Designing a nanobody against a SPOR domain-containing protein

The target is a SPOR domain-containing protein from Longispora fulva: MTEIARFWNGRLDDAARAEVFIRRHPNGTFEVQATVAGKNRLVEHLTRQRAEALAAALTAGSGWRRVAPARLSR

The starting nanobody, numbered sequentially along its chain: QVQLQESGGGLVQPGGSLRLSCAASGTDVSRNMMGWYRQAPGKERELVASINPKGITVYAESVEGRFTISRDNVKNTLYLQMNSLKPEDTAMYYCRDFWGPSWGQGTQVTVSS

Co-folded model of the target and the binder:
């Protein structure tokens, strides 16, 4: 599984910090994970196009930035 | 307590239309990322459409151009307009706040000749 994108809302404090991740699975499907104020939600079984659109919708607010994705996980 | 109640499902012929409603209480549909999901027998639940607080919409590829998500912020209600319905749209349809903790009972849509 490969992280292909990561977004951060620019907040450092845990109560306001949010991140969104796009990951590709070996079977060619995609997932979007969002973490907000300690909550975690996962949407699976997406095409690449839909995963990117969902992440864009989640990160449309001010302060969001795309950051370097993690290297391939071990 | 957040409550979401889906309605508007039914039996319809291919090519027909339905409008689903989701009456919300305990949450504000305009301030949350709201969505419609569906689950057909033997399949996993899938995202159909979503709308964020800014009004940005996302659709599943299989429904784009045929379905429209919208909301009425005064009535605190989420809608799904479904046009050009196909047998493969047959499923139980659920509305949900993206961060919501649970699923409701849903509303059945059946597209059959």

All structures and binding outcomes here are computed predictions, with no experimental measurements behind them.

1. The binder with N52I, in CDR2, is predicted to underperform the working design, here the starting nanobody. Asn52 hydrogen-bonds to the backbone of target Ala57, which an isoleucine side chain cannot do. That loss may be why the candidate has no reliable pose.

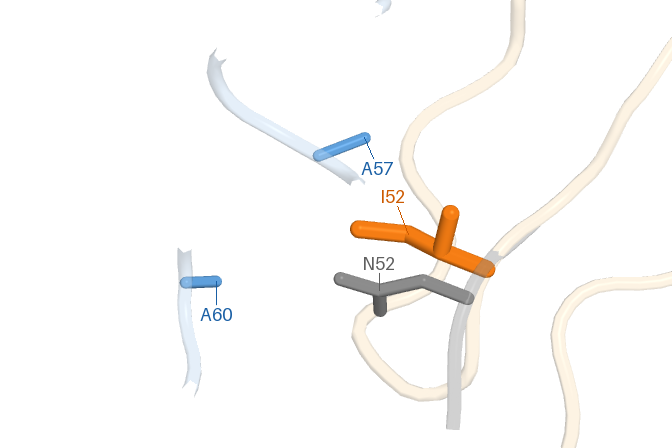
N52I near target Ala57 and Ala60, with the old side chain gray, the new one orange and target residues blue. These views use one predicted model apiece and draw its polar contacts as dashes; the discussion ignores those that don't recur across predictions.

2. The binder is changed by P101R, in CDR3, and predicted binding suffers. Pro101 has no steady target contact and the candidate's placement is uncertain, so contacts offer no explanation. Arginine may loosen the loop or bring unwelcome charge near target Arg41.

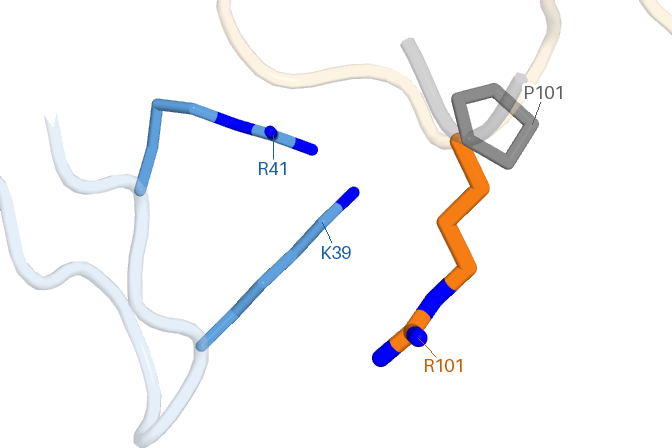
P101R with target Lys39 and Arg41.

3. Variant Y59N, in CDR2, shows a predicted gain in affinity. Both residues hydrogen-bond to target Arg50 through their backbone, so any benefit seems indirect. Elsewhere, binder Leu47 now packs against target Val43, and the backbone of binder Gly100 bonds to target Arg41. This becomes the working design.

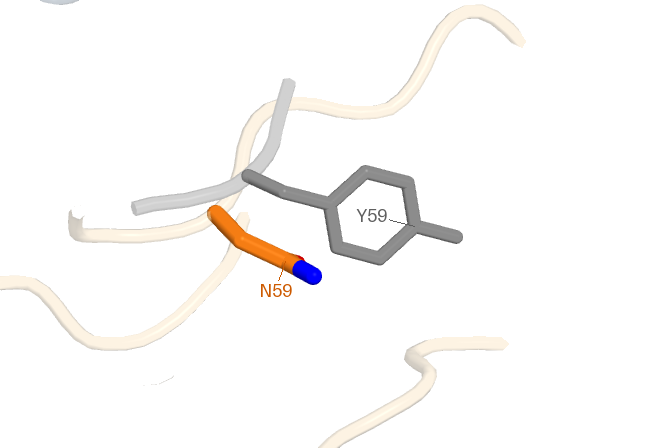
Y59N, with no target residue close enough to draw.

4. The binder with R96L and P101A, both in CDR3, is predicted to fall far short of the working design. Arg96 lies against target Arg41 despite their like charges, and Pro101 grazes the same residue. Removing the repulsion sounds helpful, but no convincing complex emerges, and either mutation could be responsible.

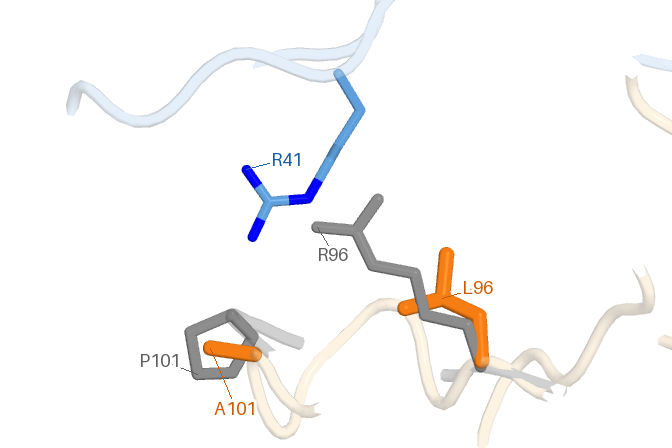
R96L and P101A laid onto the earlier design's pose, with target Arg41.

5. The binder is changed by S50T, in CDR2, and predicted binding improves. Serine and threonine both just brush target Leu54, so the contacts do not explain the gain, though an extra methyl group may suit this greasy neighbor. Thr50 joins the working design.

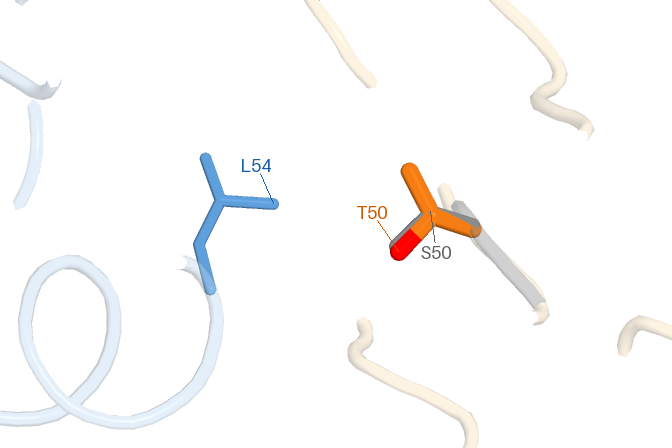
S50T beside target Leu54.

6. Variant V58D, in CDR2, shows a large predicted loss in affinity. Val58 packs against Ala53 and Leu54 on a target helix, while the aspartate candidate finds no dependable pose. Burying a charge against these nonpolar side chains is probably costly.

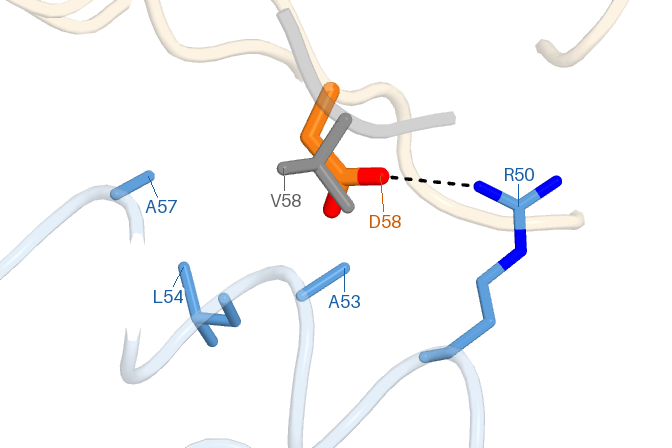
V58D with target Arg50, Ala53, Leu54 and Ala57.

7. The binder with M33W in CDR1 and F98I in CDR3 is predicted to badly underperform the working design. Met33 rests on target Ala57 and Leu58, while Phe98 packs against target Ala34, Arg41, Val43 and Leu58. The candidate cannot be placed with confidence. Tryptophan may crowd the helix, isoleucine may leave a gap, or both.

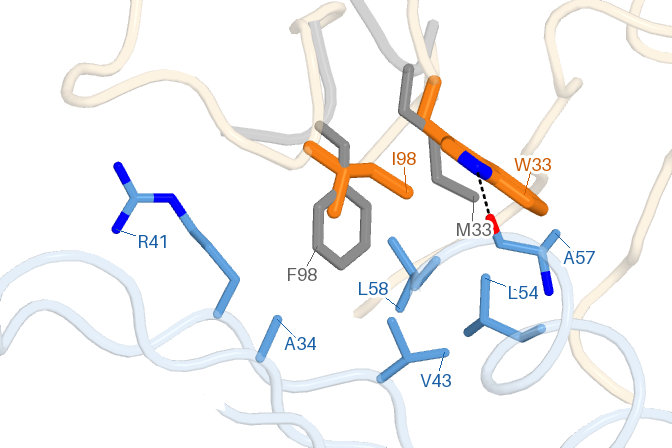
M33W and F98I with target Ala34, Arg41, Val43, Leu54, Ala57 and Leu58.

8. The binder is changed by F98V alone. What follows is a severe predicted impairment, with no reliable pose. The Phe98 ring bridges the target's strands and Leu58 on its helix, while its backbone bonds to target Arg41. Valine is also hydrophobic, but is probably too short to span that space.

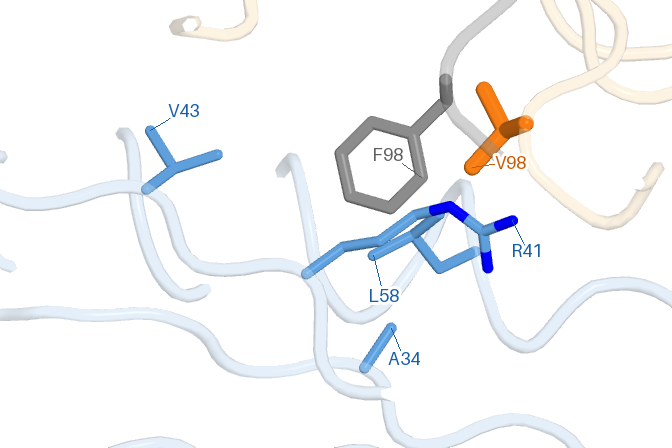
F98V with target Ala34, Arg41, Val43 and Leu58.

9. Variant M33V with R96Y shows a steep drop in predicted affinity. It shortens the side chain resting on target Ala57 and Leu58, and swaps the positive charge near target Arg41 for a bulky ring. The resulting pose is uncertain, and the two effects cannot be separated.

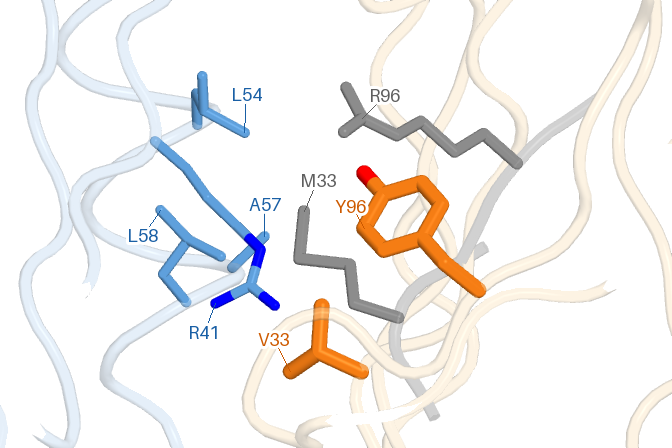
M33V and R96Y with target Arg41, Leu54, Ala57 and Leu58.

10. The binder with T50Y and W99A is predicted to bind far less well than the working design. Thr50 only skims target Leu54, whereas Trp99 in CDR3 covers target Ala34, Thr35, Val36 and Arg41. No credible complex forms. Losing that broad ring is a plausible cause, but tyrosine could also be too bulky at position 50.

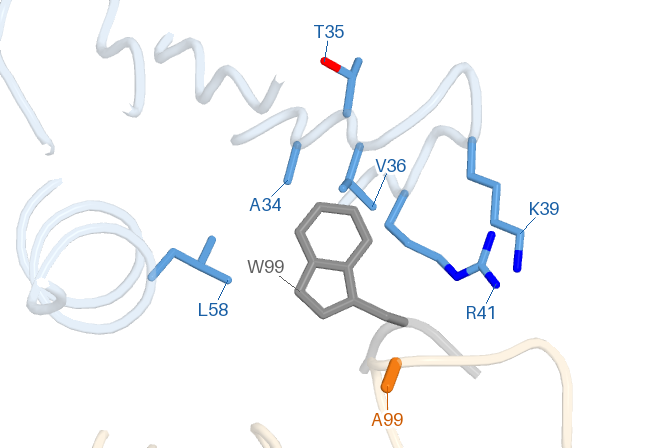
W99A laid onto the earlier design's pose, with target Ala34, Thr35, Val36, Lys39, Arg41 and Leu58.

11. The binder is changed by T50L and V58W, and predicted binding improves greatly. Leu50 lightly touches target Ala57 and Leu58 as well as Leu54. Trp58 keeps valine's packing on target Ala53 and Leu54, reaches Leu46, and hydrogen-bonds to the backbone of target Arg50. Binder Ile56 and Glu61 gain packing on target Ala57 and Arg50 respectively, while binder Glu64 loses its packing on Arg50 and Phe98 leaves target Val43. Fuller coverage of the helix probably explains the gain, and both mutations enter the working design.

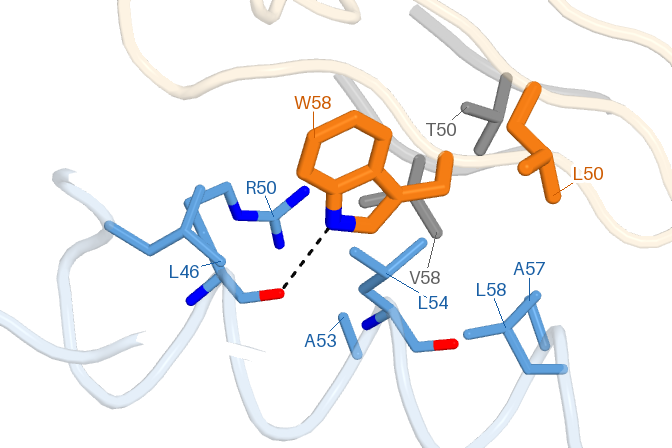
T50L and V58W with target Leu46, Arg50, Ala53, Leu54, Ala57 and Leu58.

12. Variant M33I shows essentially no change in predicted affinity. Isoleucine packs against target Leu58 just as methionine now does, suggesting that a hydrophobic side chain of similar size will serve. The working design keeps Met33.

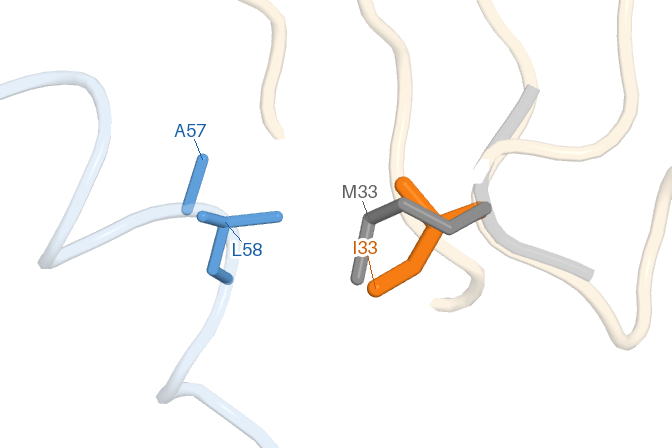
M33I with target Ala57 and Leu58.

13. The binder with N59Y and W99F is predicted to roughly match the working design. Tyr59 keeps the backbone bond to target Arg50. Phe99 gives up target Thr35 but retains Ala34, Val36 and Arg41, so a smaller ring appears to do much of tryptophan's job. Binder Phe98 trades target Ala34 for Val43, and binder Glu61 leaves target Thr47. The mutations could offset each other, and neither is kept.

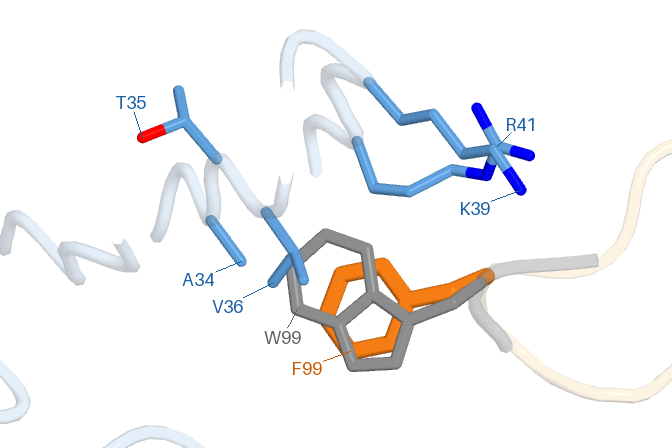
W99F with target Ala34, Thr35, Val36, Lys39 and Arg41.

14. The binder is changed by I56L, in CDR2, with no net effect on predicted binding. Ile56 packs against target Ala57, while leucine only grazes Ala60. That packing seems to contribute little, and Ile56 stays.

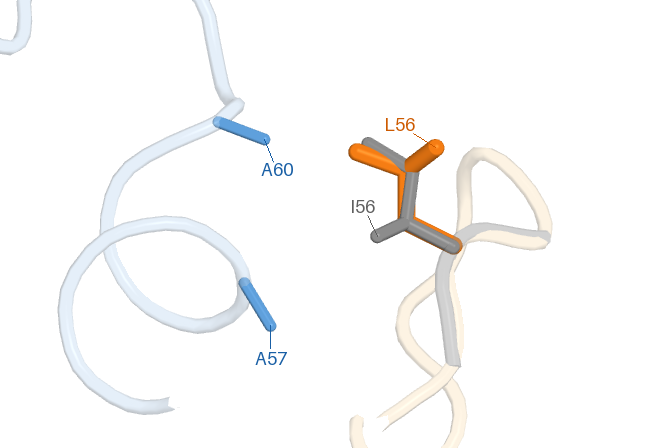
I56L with target Ala57 and Ala60.

15. Variant R96S shows about the same predicted affinity. Serine removes the like charge near target Arg41 and makes no steady contact itself. Binder Pro101 takes up packing on Arg41 as Trp99 loses it, and binder Ile56 leaves target Ala57. Arg96 thus looks dispensable, but removing it brings no gain, so it remains.

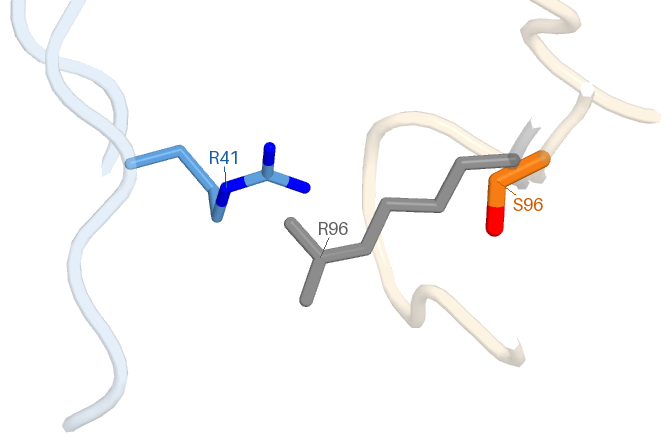
R96S near target Arg41.

16. The binder with W58M is predicted to fall well below the working design. Methionine packs on target Arg50, Ala53 and Leu54, but loses Leu46 and the hydrogen bond to Arg50's backbone. New packing by binder Met33 and Asn52 on target Ala57, and by binder Glu64 on Arg50, does not compensate. With Leu50 unchanged, this points to tryptophan's reach and ring NH as important.

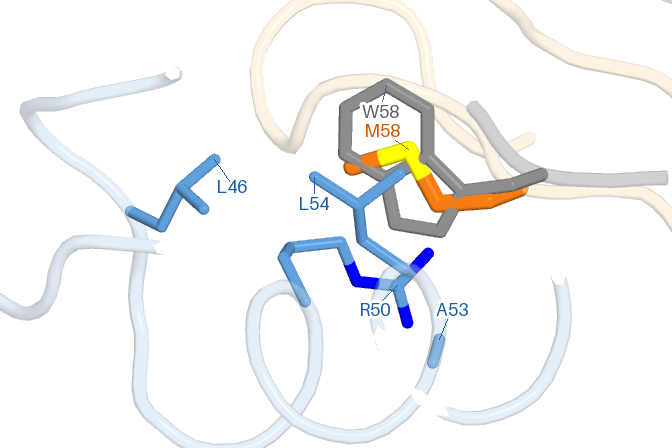
W58M with target Leu46, Arg50, Ala53 and Leu54.

17. The binder is changed by R96I and F98I, and predicted binding is sharply impaired. Ile96 packs against target Arg41. Ile98 keeps the backbone bond to Arg41 but loses the ring's packing on target Ala34, Arg41 and Leu58, while binder Trp99 shifts from target Thr35 toward Ala18 and Val20. Given the F98V result, the missing ring is the likelier cause, though Ile96 may contribute.

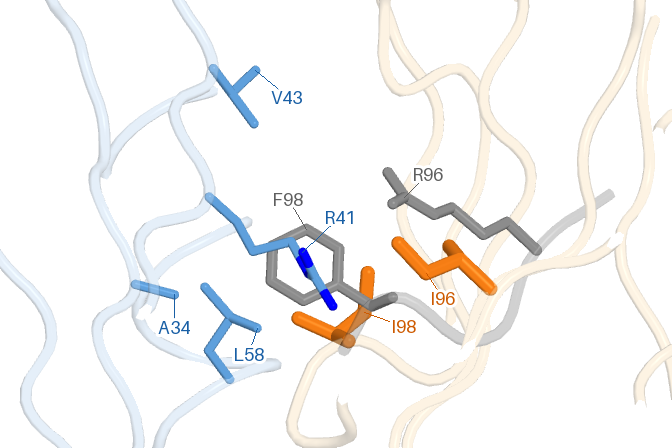
R96I and F98I with target Ala34, Arg41, Val43 and Leu58.

18. Variant N32S, in CDR1, shows no appreciable change in predicted affinity. Neither asparagine nor serine makes steady contact with the target, which fits the neutral result. The working design keeps Asn32.

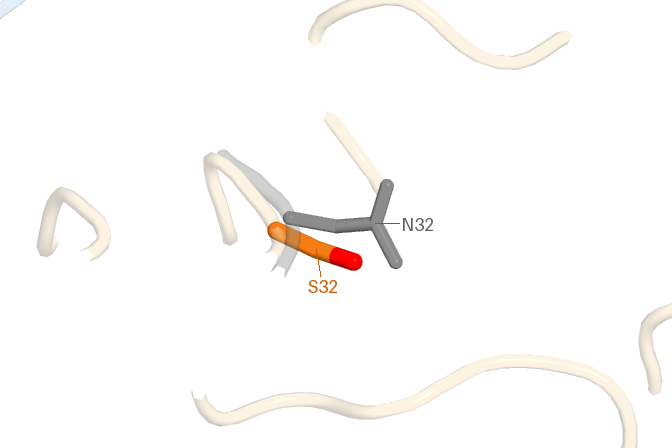
N32S, with no target residue near enough to draw.

The best design overall is candidate 11, which carries S50L, V58W and Y59N relative to the start. It has a confidently modelled interface and is predicted to bind far better than the starting nanobody.

Its sequence is: QVQLQESGGGLVQPGGSLRLSCAASGTDVSRNMMGWYRQAPGKERELVALINPKGITWNAESVEGRFTISRDNVKNTLYLQMNSLKPEDTAMYYCRDFWGPSWGQGTQVTVSS

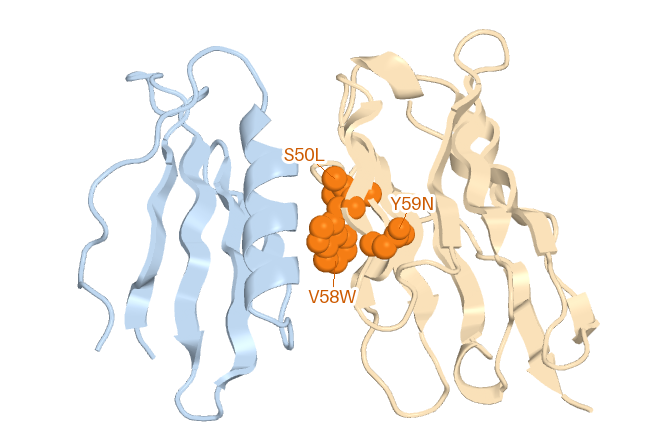
The final complex, with the target pale blue, the binder pale orange and side chains that differ from the start as orange spheres.

Against this target, the predictions favor hydrophobic coverage of the helix from Arg50 to Ala60, together with aromatic rings on the neighboring strands. On the helix side, the binder does best with Trp58, which offers broad packing and a hydrogen bond to the target backbone, paired with Leu50. Methionine or isoleucine serves at binder position 33, and polar Asn52 is worth keeping for its bond to target Ala57. Binder residue 59 holds target Arg50 through its backbone, with asparagine favored when tested alone, and framework Glu64 adds a salt bridge to that arginine.

On the strand side, the predictions favor Phe98 and an aromatic residue at 99, with the CDR3 backbone hydrogen-bonding to target Arg41. Binder positions 32, 56 and 96 tolerate the single substitutions tried.

The changes to avoid are aspartate or methionine at binder position 58, a branched aliphatic side chain at 98, isoleucine at 52 and arginine at 101. Alanine at 99, tyrosine at 50, tryptophan or valine at 33 and larger hydrophobic residues at 96 also fare poorly, but only appear in paired mutations, so their individual costs are unknown.